Ranking minibinder variants against a Streptomyces DUF397 protein

The target was a DUF397 domain-containing protein from Streptomyces.

Target sequence: MYDRPAPRRTTTGYGRCDDCGRSVLYALTTKHRKIIPVDPPEDRDGNQAVSIRDTTYWTRQLSKDRPGLEPGETLRRPHFATCPVALARAAAAARAAAARRTAGRATTGVRPVRWQW

Starting minibinder: GPEELSERFVEEMVLAMGAGANEEGYAAVFRANPRWARYADEIIAIARRVRNRDIDKEDAFDAVDRIARRIRQ

This is the structural model for those sequences.
Amino acid sequence: MYDRPAPRRTTTGYGRCDDCGRSVLYALTTKHRKIIPVDPPEDRDGNQAVSIRDTTYWTRQLSKDRPGLEPGETLRRPHFATCPVALARAAAAARAAAARRTAGRATTGVRPVRWQW
Amino acid sequence: GPEELSERFVEEMVLAMGAGANEEGYAAVFRANPRWARYADEIIAIARRVRNRDIDKEDAFDAVDRIARRIRQ
């Protein structure tokens, strides 16, 4: 199977992002049991409610069904919202898309009217 | 590299967009990938529902998984 996922971390806790090298907290999602990186500082603008049980860090996301923090939870930001490598890749993709639109516009806009006359 | 978009990478981008990060940039990443491009608008809609707290990330992961299964067929 050509598109199986890369090997994943099997434990939660503090570590480093493989891309940018910054400190992250790896936490386990409540249903799918996936380990995702969140930023270590508490963040009022975060959407990840992180808690610890029996040395395992857990993360759930605030939603309309469960909008408030529950006992033992603190808010954190998902790391991909701040990872400089991920953001740089996104910015490069946006620049490339914009450049293709500009290049296409310039090509179609430079029709040689003189050749018709 | 970024040209290889695993389901896992897409999920992380959806969570970031749902936290308010760089929707335009991550949308461009989806649209540049031959496997995911035809689903880019659907993925962006999922991320916006996360941002609006209409769904949580477990629901978003289920939705991304359904897209990934269609890609593998």

All structures and binding outcomes here were computed, not measured.

Step 1. With Arg53→Ile/Phe61→Met, predicted affinity fell far below that of the starting design, the first baseline. The binder's loop residue Arg53 had rested against target Leu62 and Ser63 and shared a backbone hydrogen bond with Lys64, while Phe61, on helix 4, lay against target Thr29, His32 and Lys34. The variant could not be placed reliably on the target, and the loss cannot be assigned to either mutation alone.

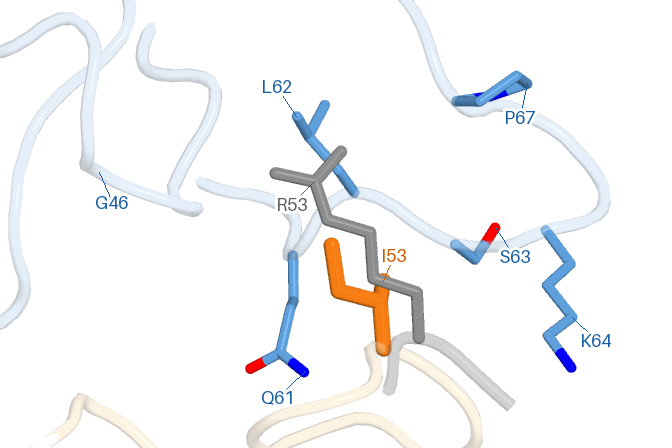
Arg53→Ile near target Leu62, Ser63 and Lys64, with the old side chain in gray, the new one in orange and target residues in blue. The close-ups each come from a single predicted structure, whose polar contacts are dashed; the discussion ignores those that don't recur across predictions.

Step 2. Ala16→Phe, compared with the baseline, was predicted to reduce affinity sharply. Ala16, on binder helix 1, had sat against target Phe80 and Ala81. No convincing bound structure emerged for the mutant, plausibly because a space that suited a methyl group could not take an aromatic ring.

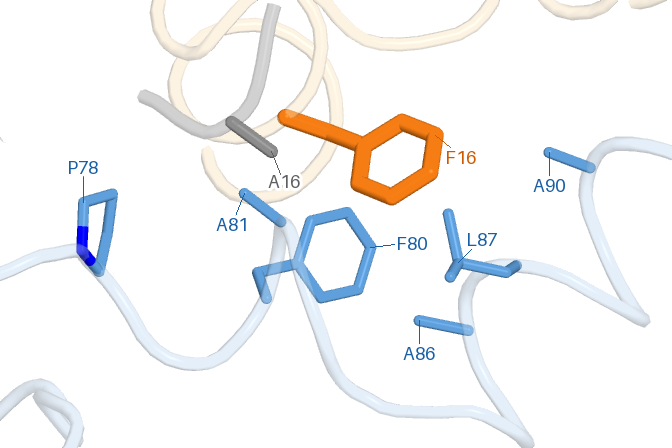
Ala16→Phe among target Pro78, Phe80, Ala81 and Leu87.

Step 3. The Leu15→His mutant was classed in the predictions as strongly affinity-reducing. Leu15, also on helix 1, had only grazed target Ile36, Asn47, Gln61 and Pro78, and the mutant's position on the target was uncertain. Such light contacts hardly explain so large a loss, though a polar ring may be a poor substitute for leucine beside isoleucine and proline.

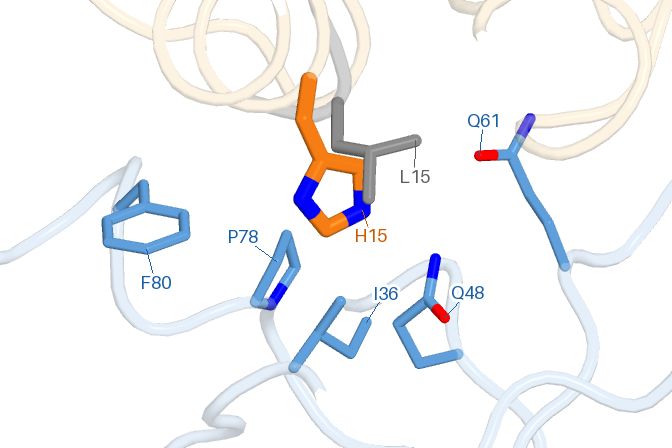
Leu15→His with target Ile36, Gln61, Pro78 and Phe80.

Step 4. According to the model, Arg8→Ala likely enhanced binding. On helix 1, the binder's Arg8 had hydrogen-bonded to the backbone of target Ile35, but it also held a positive charge close to target Lys34. Alanine made no lasting contact, which suggests that relieving the repulsion was worth more than the bond. This variant became the baseline.

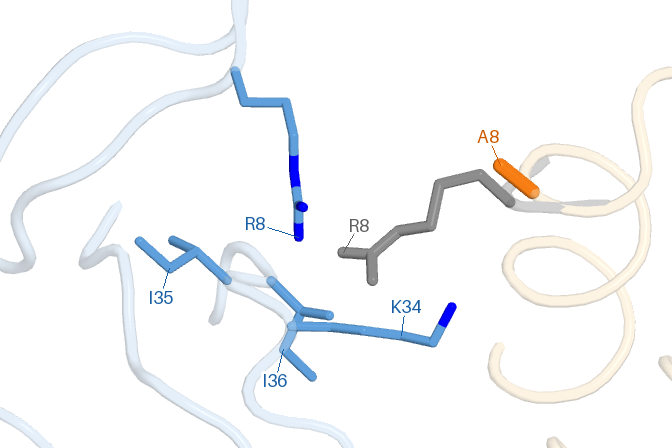
The binder's Arg8→Ala beside target Lys34, Ile35 and Ile36.

Step 5. Tyr26→Val/Ala32→Trp conferred a computed affinity that trailed the baseline's by a wide margin. Both positions are on helix 2, where Tyr26 had leaned on target Ala90 and Ala32 had just reached target Arg100. Lost tyrosine packing or added tryptophan bulk could have been responsible, but there was no dependable complex to inspect.

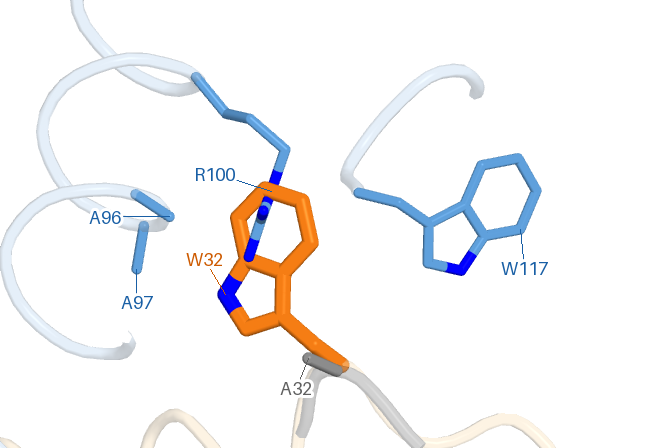
Ala32→Trp, overlaid on the baseline pose, near target Ala96, Ala97, Arg100 and Trp117.

Step 6. Glu12→Leu/Phe61→Ser was predicted to weaken binding greatly relative to the baseline. Glu12, on helix 1, had lain against target Phe80, and the binder's Phe61 against target His32 and Lys34. The model found no clear way to seat the variant. Serine offers little of a ring's packing surface, although the mutation at position 12 may have mattered as much.

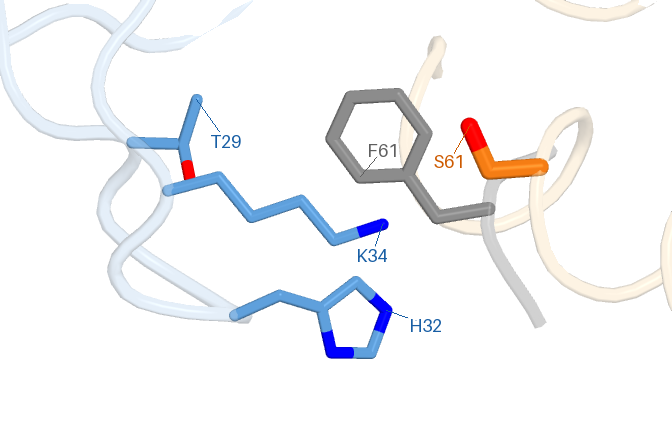
Phe61→Ser facing target Thr29, His32 and Lys34.

Step 7. For Glu11→Lys, the computed verdict was a large drop in affinity. Glu11, on helix 1, had formed a salt bridge with target Lys34. The mutant gave no trustworthy complex, but reversing the charge presumably turned attraction into repulsion, in keeping with the benefit of removing the binder's Arg8 from beside the same lysine.

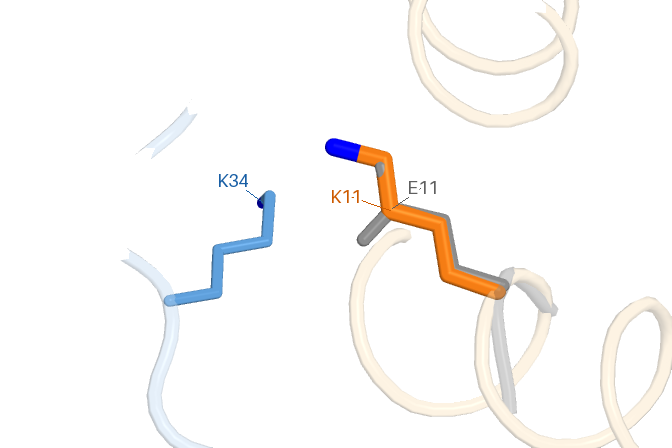
Glu11→Lys, overlaid on the baseline pose, beside target Lys34.

Step 8. Going by the model, Tyr26→Val/Lys57→Arg likely diminished binding severely. Lys57, on helix 4, had nestled among target Thr29, Ile36, Gln48, Thr59 and Gln61, hydrogen-bonding to Gln48 and the Thr59 backbone. The variant's contacts could not be established. Arginine's broad tip may have fitted badly, but valine also replaced the tyrosine on target Ala90, as in step 5, so the cause stayed ambiguous.

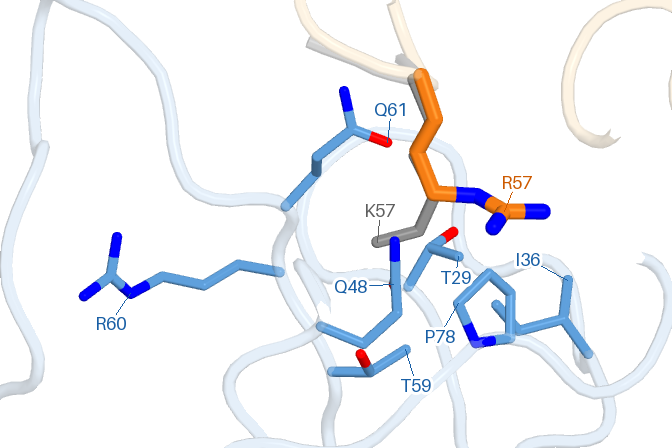
Lys57→Arg among target Thr29, Ile36, Gln48, Thr59 and Gln61.

Step 9. The affinity predicted for Glu24→Ala/Tyr26→Leu lagged far behind the baseline's. On helix 2, Glu24 had brushed target Arg101, whereas alanine made no consistent contact. Leu26 still met target Ala90, as tyrosine had. These small differences do not account for the size of the drop, though weaker charge attraction or a smaller surface at position 26 might have contributed.

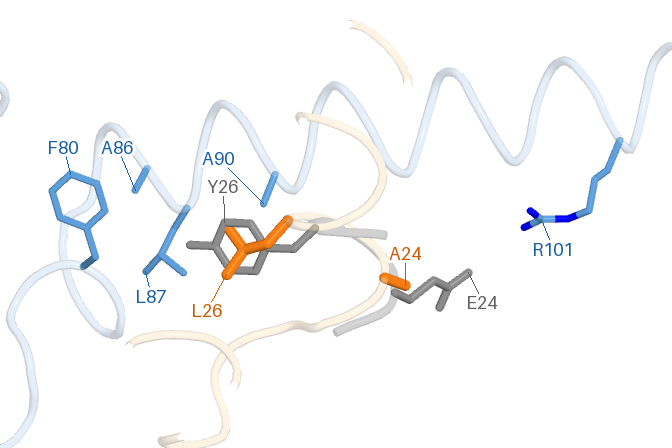
Glu24→Ala/Tyr26→Leu with target Phe80, Leu87, Ala90 and Arg101.

Step 10. Glu11→Asp/Ala16→Lys, set against the baseline, was expected to cut affinity steeply. Its bound arrangement was unresolved. Aspartate kept the charge but may have been too short to bridge to target Lys34. Lysine put a long, charged chain where alanine had met target Phe80 and Ala81, so the crowding suspected in step 2 could also apply.

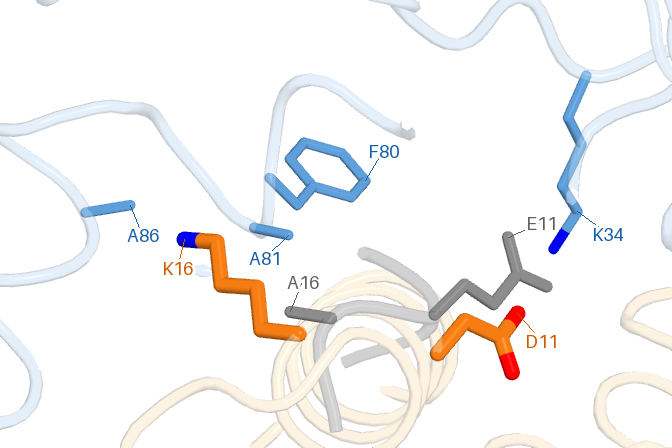
Glu11→Asp/Ala16→Lys near target Lys34, Phe80 and Ala81.

Step 11. Glu11→Arg/Glu58→Asp fell among the mutants with much lower predicted affinity. Glu58, on helix 4, had hydrogen-bonded to the backbone of target Thr30, Lys31 and His32, and to the Thr30 and His32 side chains. No reliable complex was obtained. The shorter aspartate might have missed that loop, while arginine at 11 repeated the charge reversal beside target Lys34 and could have sufficed alone.

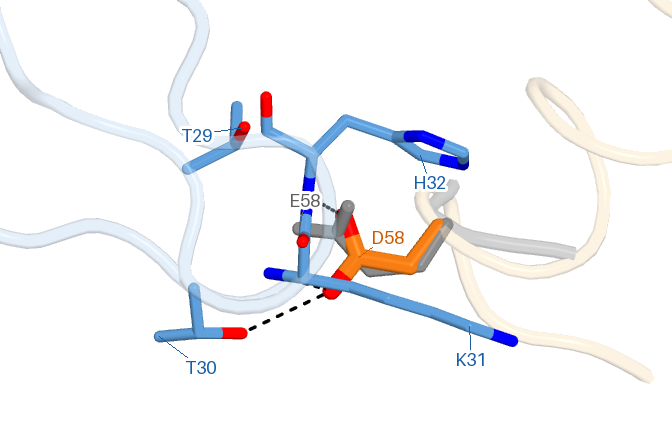
Glu58→Asp beside target Thr30, Lys31 and His32.

Step 12. The model indicated that Lys57→Gln likely strengthened binding. Glutamine gave up lysine's contacts with target Thr29, Ile36 and Thr59, but kept the hydrogen bond to Gln48 and the packing against Gln61, and added a backbone hydrogen bond to Gln61. Nearby, binder Ile55 gained its own backbone hydrogen bond to Gln61, binder Asp56 settled against that residue, and binder Phe61 reached target Thr29. A shorter, neutral side chain may have let this whole stretch sit more snugly. Gln57 joined Ala8 in the baseline.

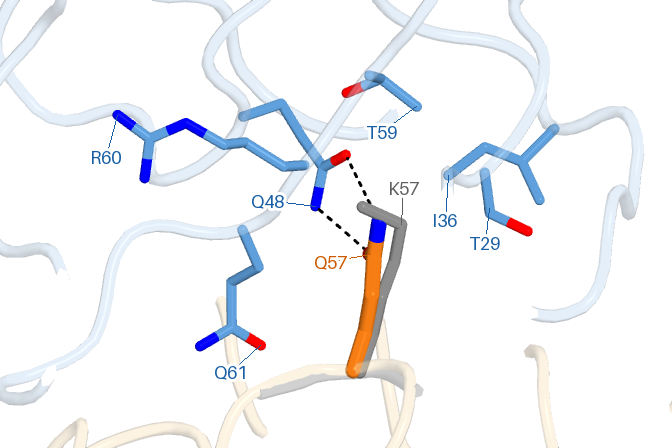
Lys57→Gln with target Thr29, Gln48, Thr59 and Gln61.

Step 13. Gly18→Asn/Gln57→Trp gave a modelled affinity far short of the baseline's. Gly18, on helix 1, had scarcely met target Asn47, whereas asparagine hydrogen-bonded to Asn47 and Gln61. Tryptophan pressed against target Thr29, Ile36 and Gln61 but lost glutamine's hydrogen bonds. The binder also shifted: its Phe9 reached target Trp115 and its Glu12 reached Arg89 and Trp117, while its Ala19, Tyr26 and Arg53 left target Pro78, Ala90 and Leu62, respectively. The added bulk may have displaced the binder, costing more than the new contacts returned.

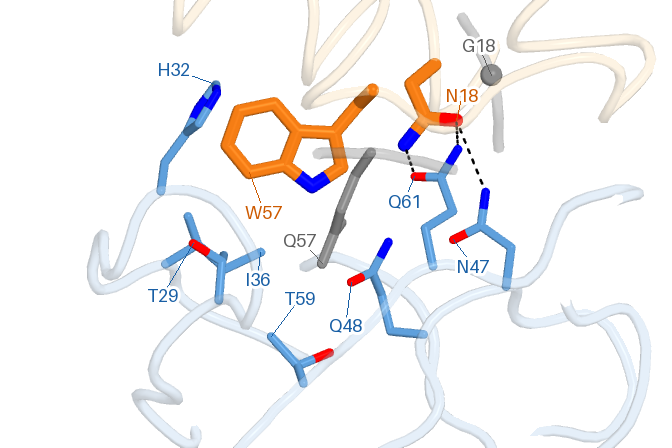
Gly18→Asn/Gln57→Trp among target Thr29, Ile36, Asn47, Gln48 and Gln61.

Step 14. Asp54→Glu was predicted to roughly preserve the baseline's affinity. The binder's loop residue Asp54 had formed a salt bridge with target Lys64, which the longer glutamate only skimmed. Perhaps the bridge contributed little, or a nearby negative charge was enough. The baseline kept Asp54.

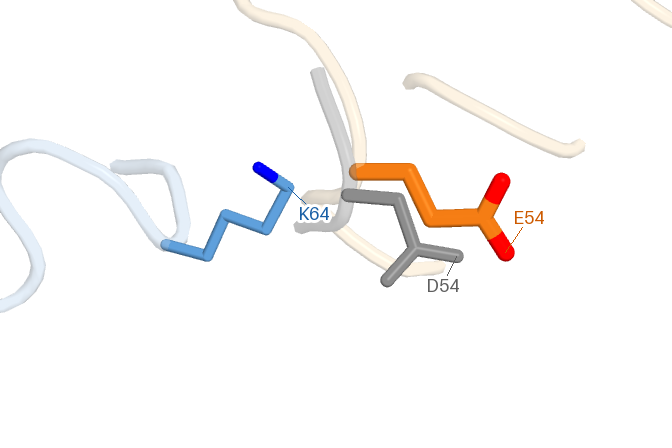
Asp54→Glu next to target Lys64.

Step 15. The Glu3→Ser/Arg53→Lys mutant came out as about affinity-neutral in the predictions. Position 3, near the binder's N terminus, had no regular target partner before or after. Lys53 retained the Ser63 contact and the backbone bond with target Lys64, but lost arginine's packing on target Leu62 and its hydrogen bond to the Gly46 backbone. Those two contacts therefore seemed dispensable. Neither mutation was carried forward.

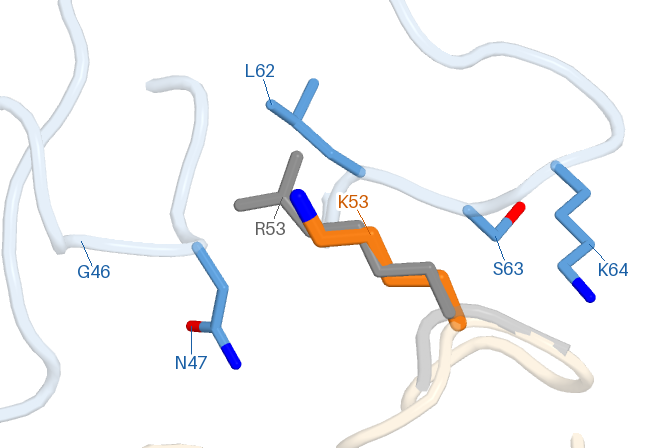
Arg53→Lys near target Gly46, Leu62, Ser63 and Lys64.

Step 16. By the model's account, Phe9→Glu/Val29→Ile likely improved binding. Phe9, on helix 1, had made only glancing contact with target Arg89, and glutamate formed a salt bridge with it. On helix 2, Val29 had hardly reached target Ala93, while the larger isoleucine fitted against both Arg89 and Ala93. Charge pairing, fuller packing or both could explain the gain. Both mutations entered the baseline.

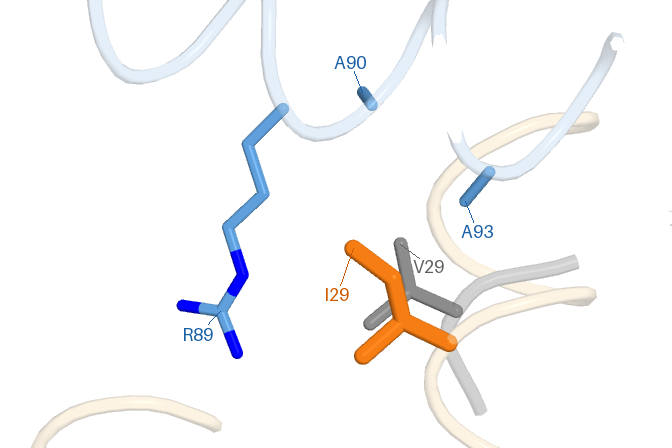
Val29→Ile facing target Arg89, Ala90 and Ala93.

Step 17. The affinity computed for Arg53→His about equalled the baseline's. Histidine lost the hydrogen bond to the backbone of target Gly46, but stayed against Leu62 and Ser63 and kept the backbone bond with Lys64. As with lysine, this suggested that the loop did not depend on arginine itself. The baseline retained Arg53.

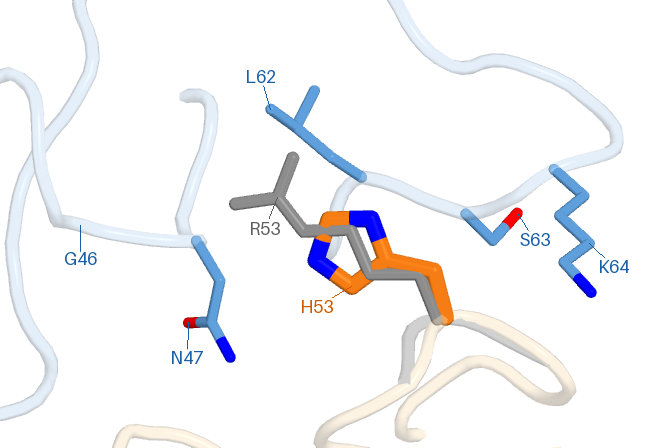
Arg53→His beside target Gly46, Leu62, Ser63 and Lys64.

The best design overall came from step 16 and carried Arg8→Ala/Phe9→Glu/Val29→Ile/Lys57→Gln. It was predicted to bind far better than the starting design, with a confidently modelled interface.

Final sequence: GPEELSEAEVEEMVLAMGAGANEEGYAAIFRANPRWARYADEIIAIARRVRNRDIDQEDAFDAVDRIARRIRQ

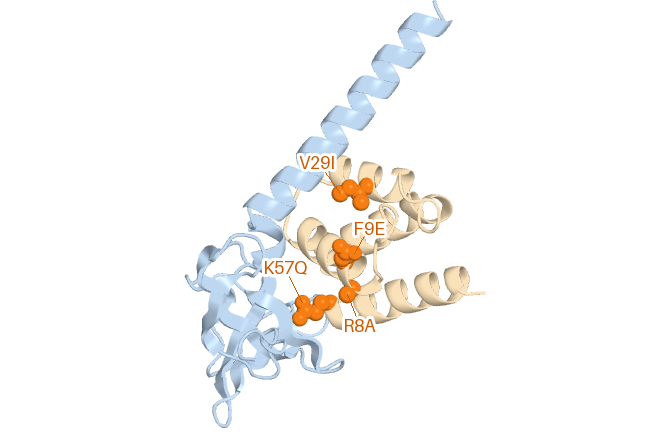
The whole final complex, with the target in pale blue, the binder in pale orange and side chains that differ from the start as orange spheres.

For this target, the predictions favored acidic side chains opposite its basic ones: binder Glu11 at Lys34 and, in the best design, Glu9 at Arg89, Glu24 at Arg101 and Asp62 at Lys31. Around target Phe80, they favored a hydrophobic leucine at binder position 15 and a small alanine at 16. At binder position 57 they preferred a neutral glutamine, with hydrogen bonds to target Gln48 and Gln61.

The best design also used Glu58 to hydrogen-bond to the target's Thr30–His32 loop, aromatic Phe61 beside it, and Tyr26 and Ile29 for packing along the target helix bearing Ala90 and Ala93, though these positions were only changed in double mutants. The binder's loop was more forgiving, accepting lysine or histidine at 53 and glutamate at 54. The predictions argued against positive charge near target Lys34, histidine at binder position 15, bulk at 16 and, less certainly, smaller side chains at 26 and 61 or very large ones at 57.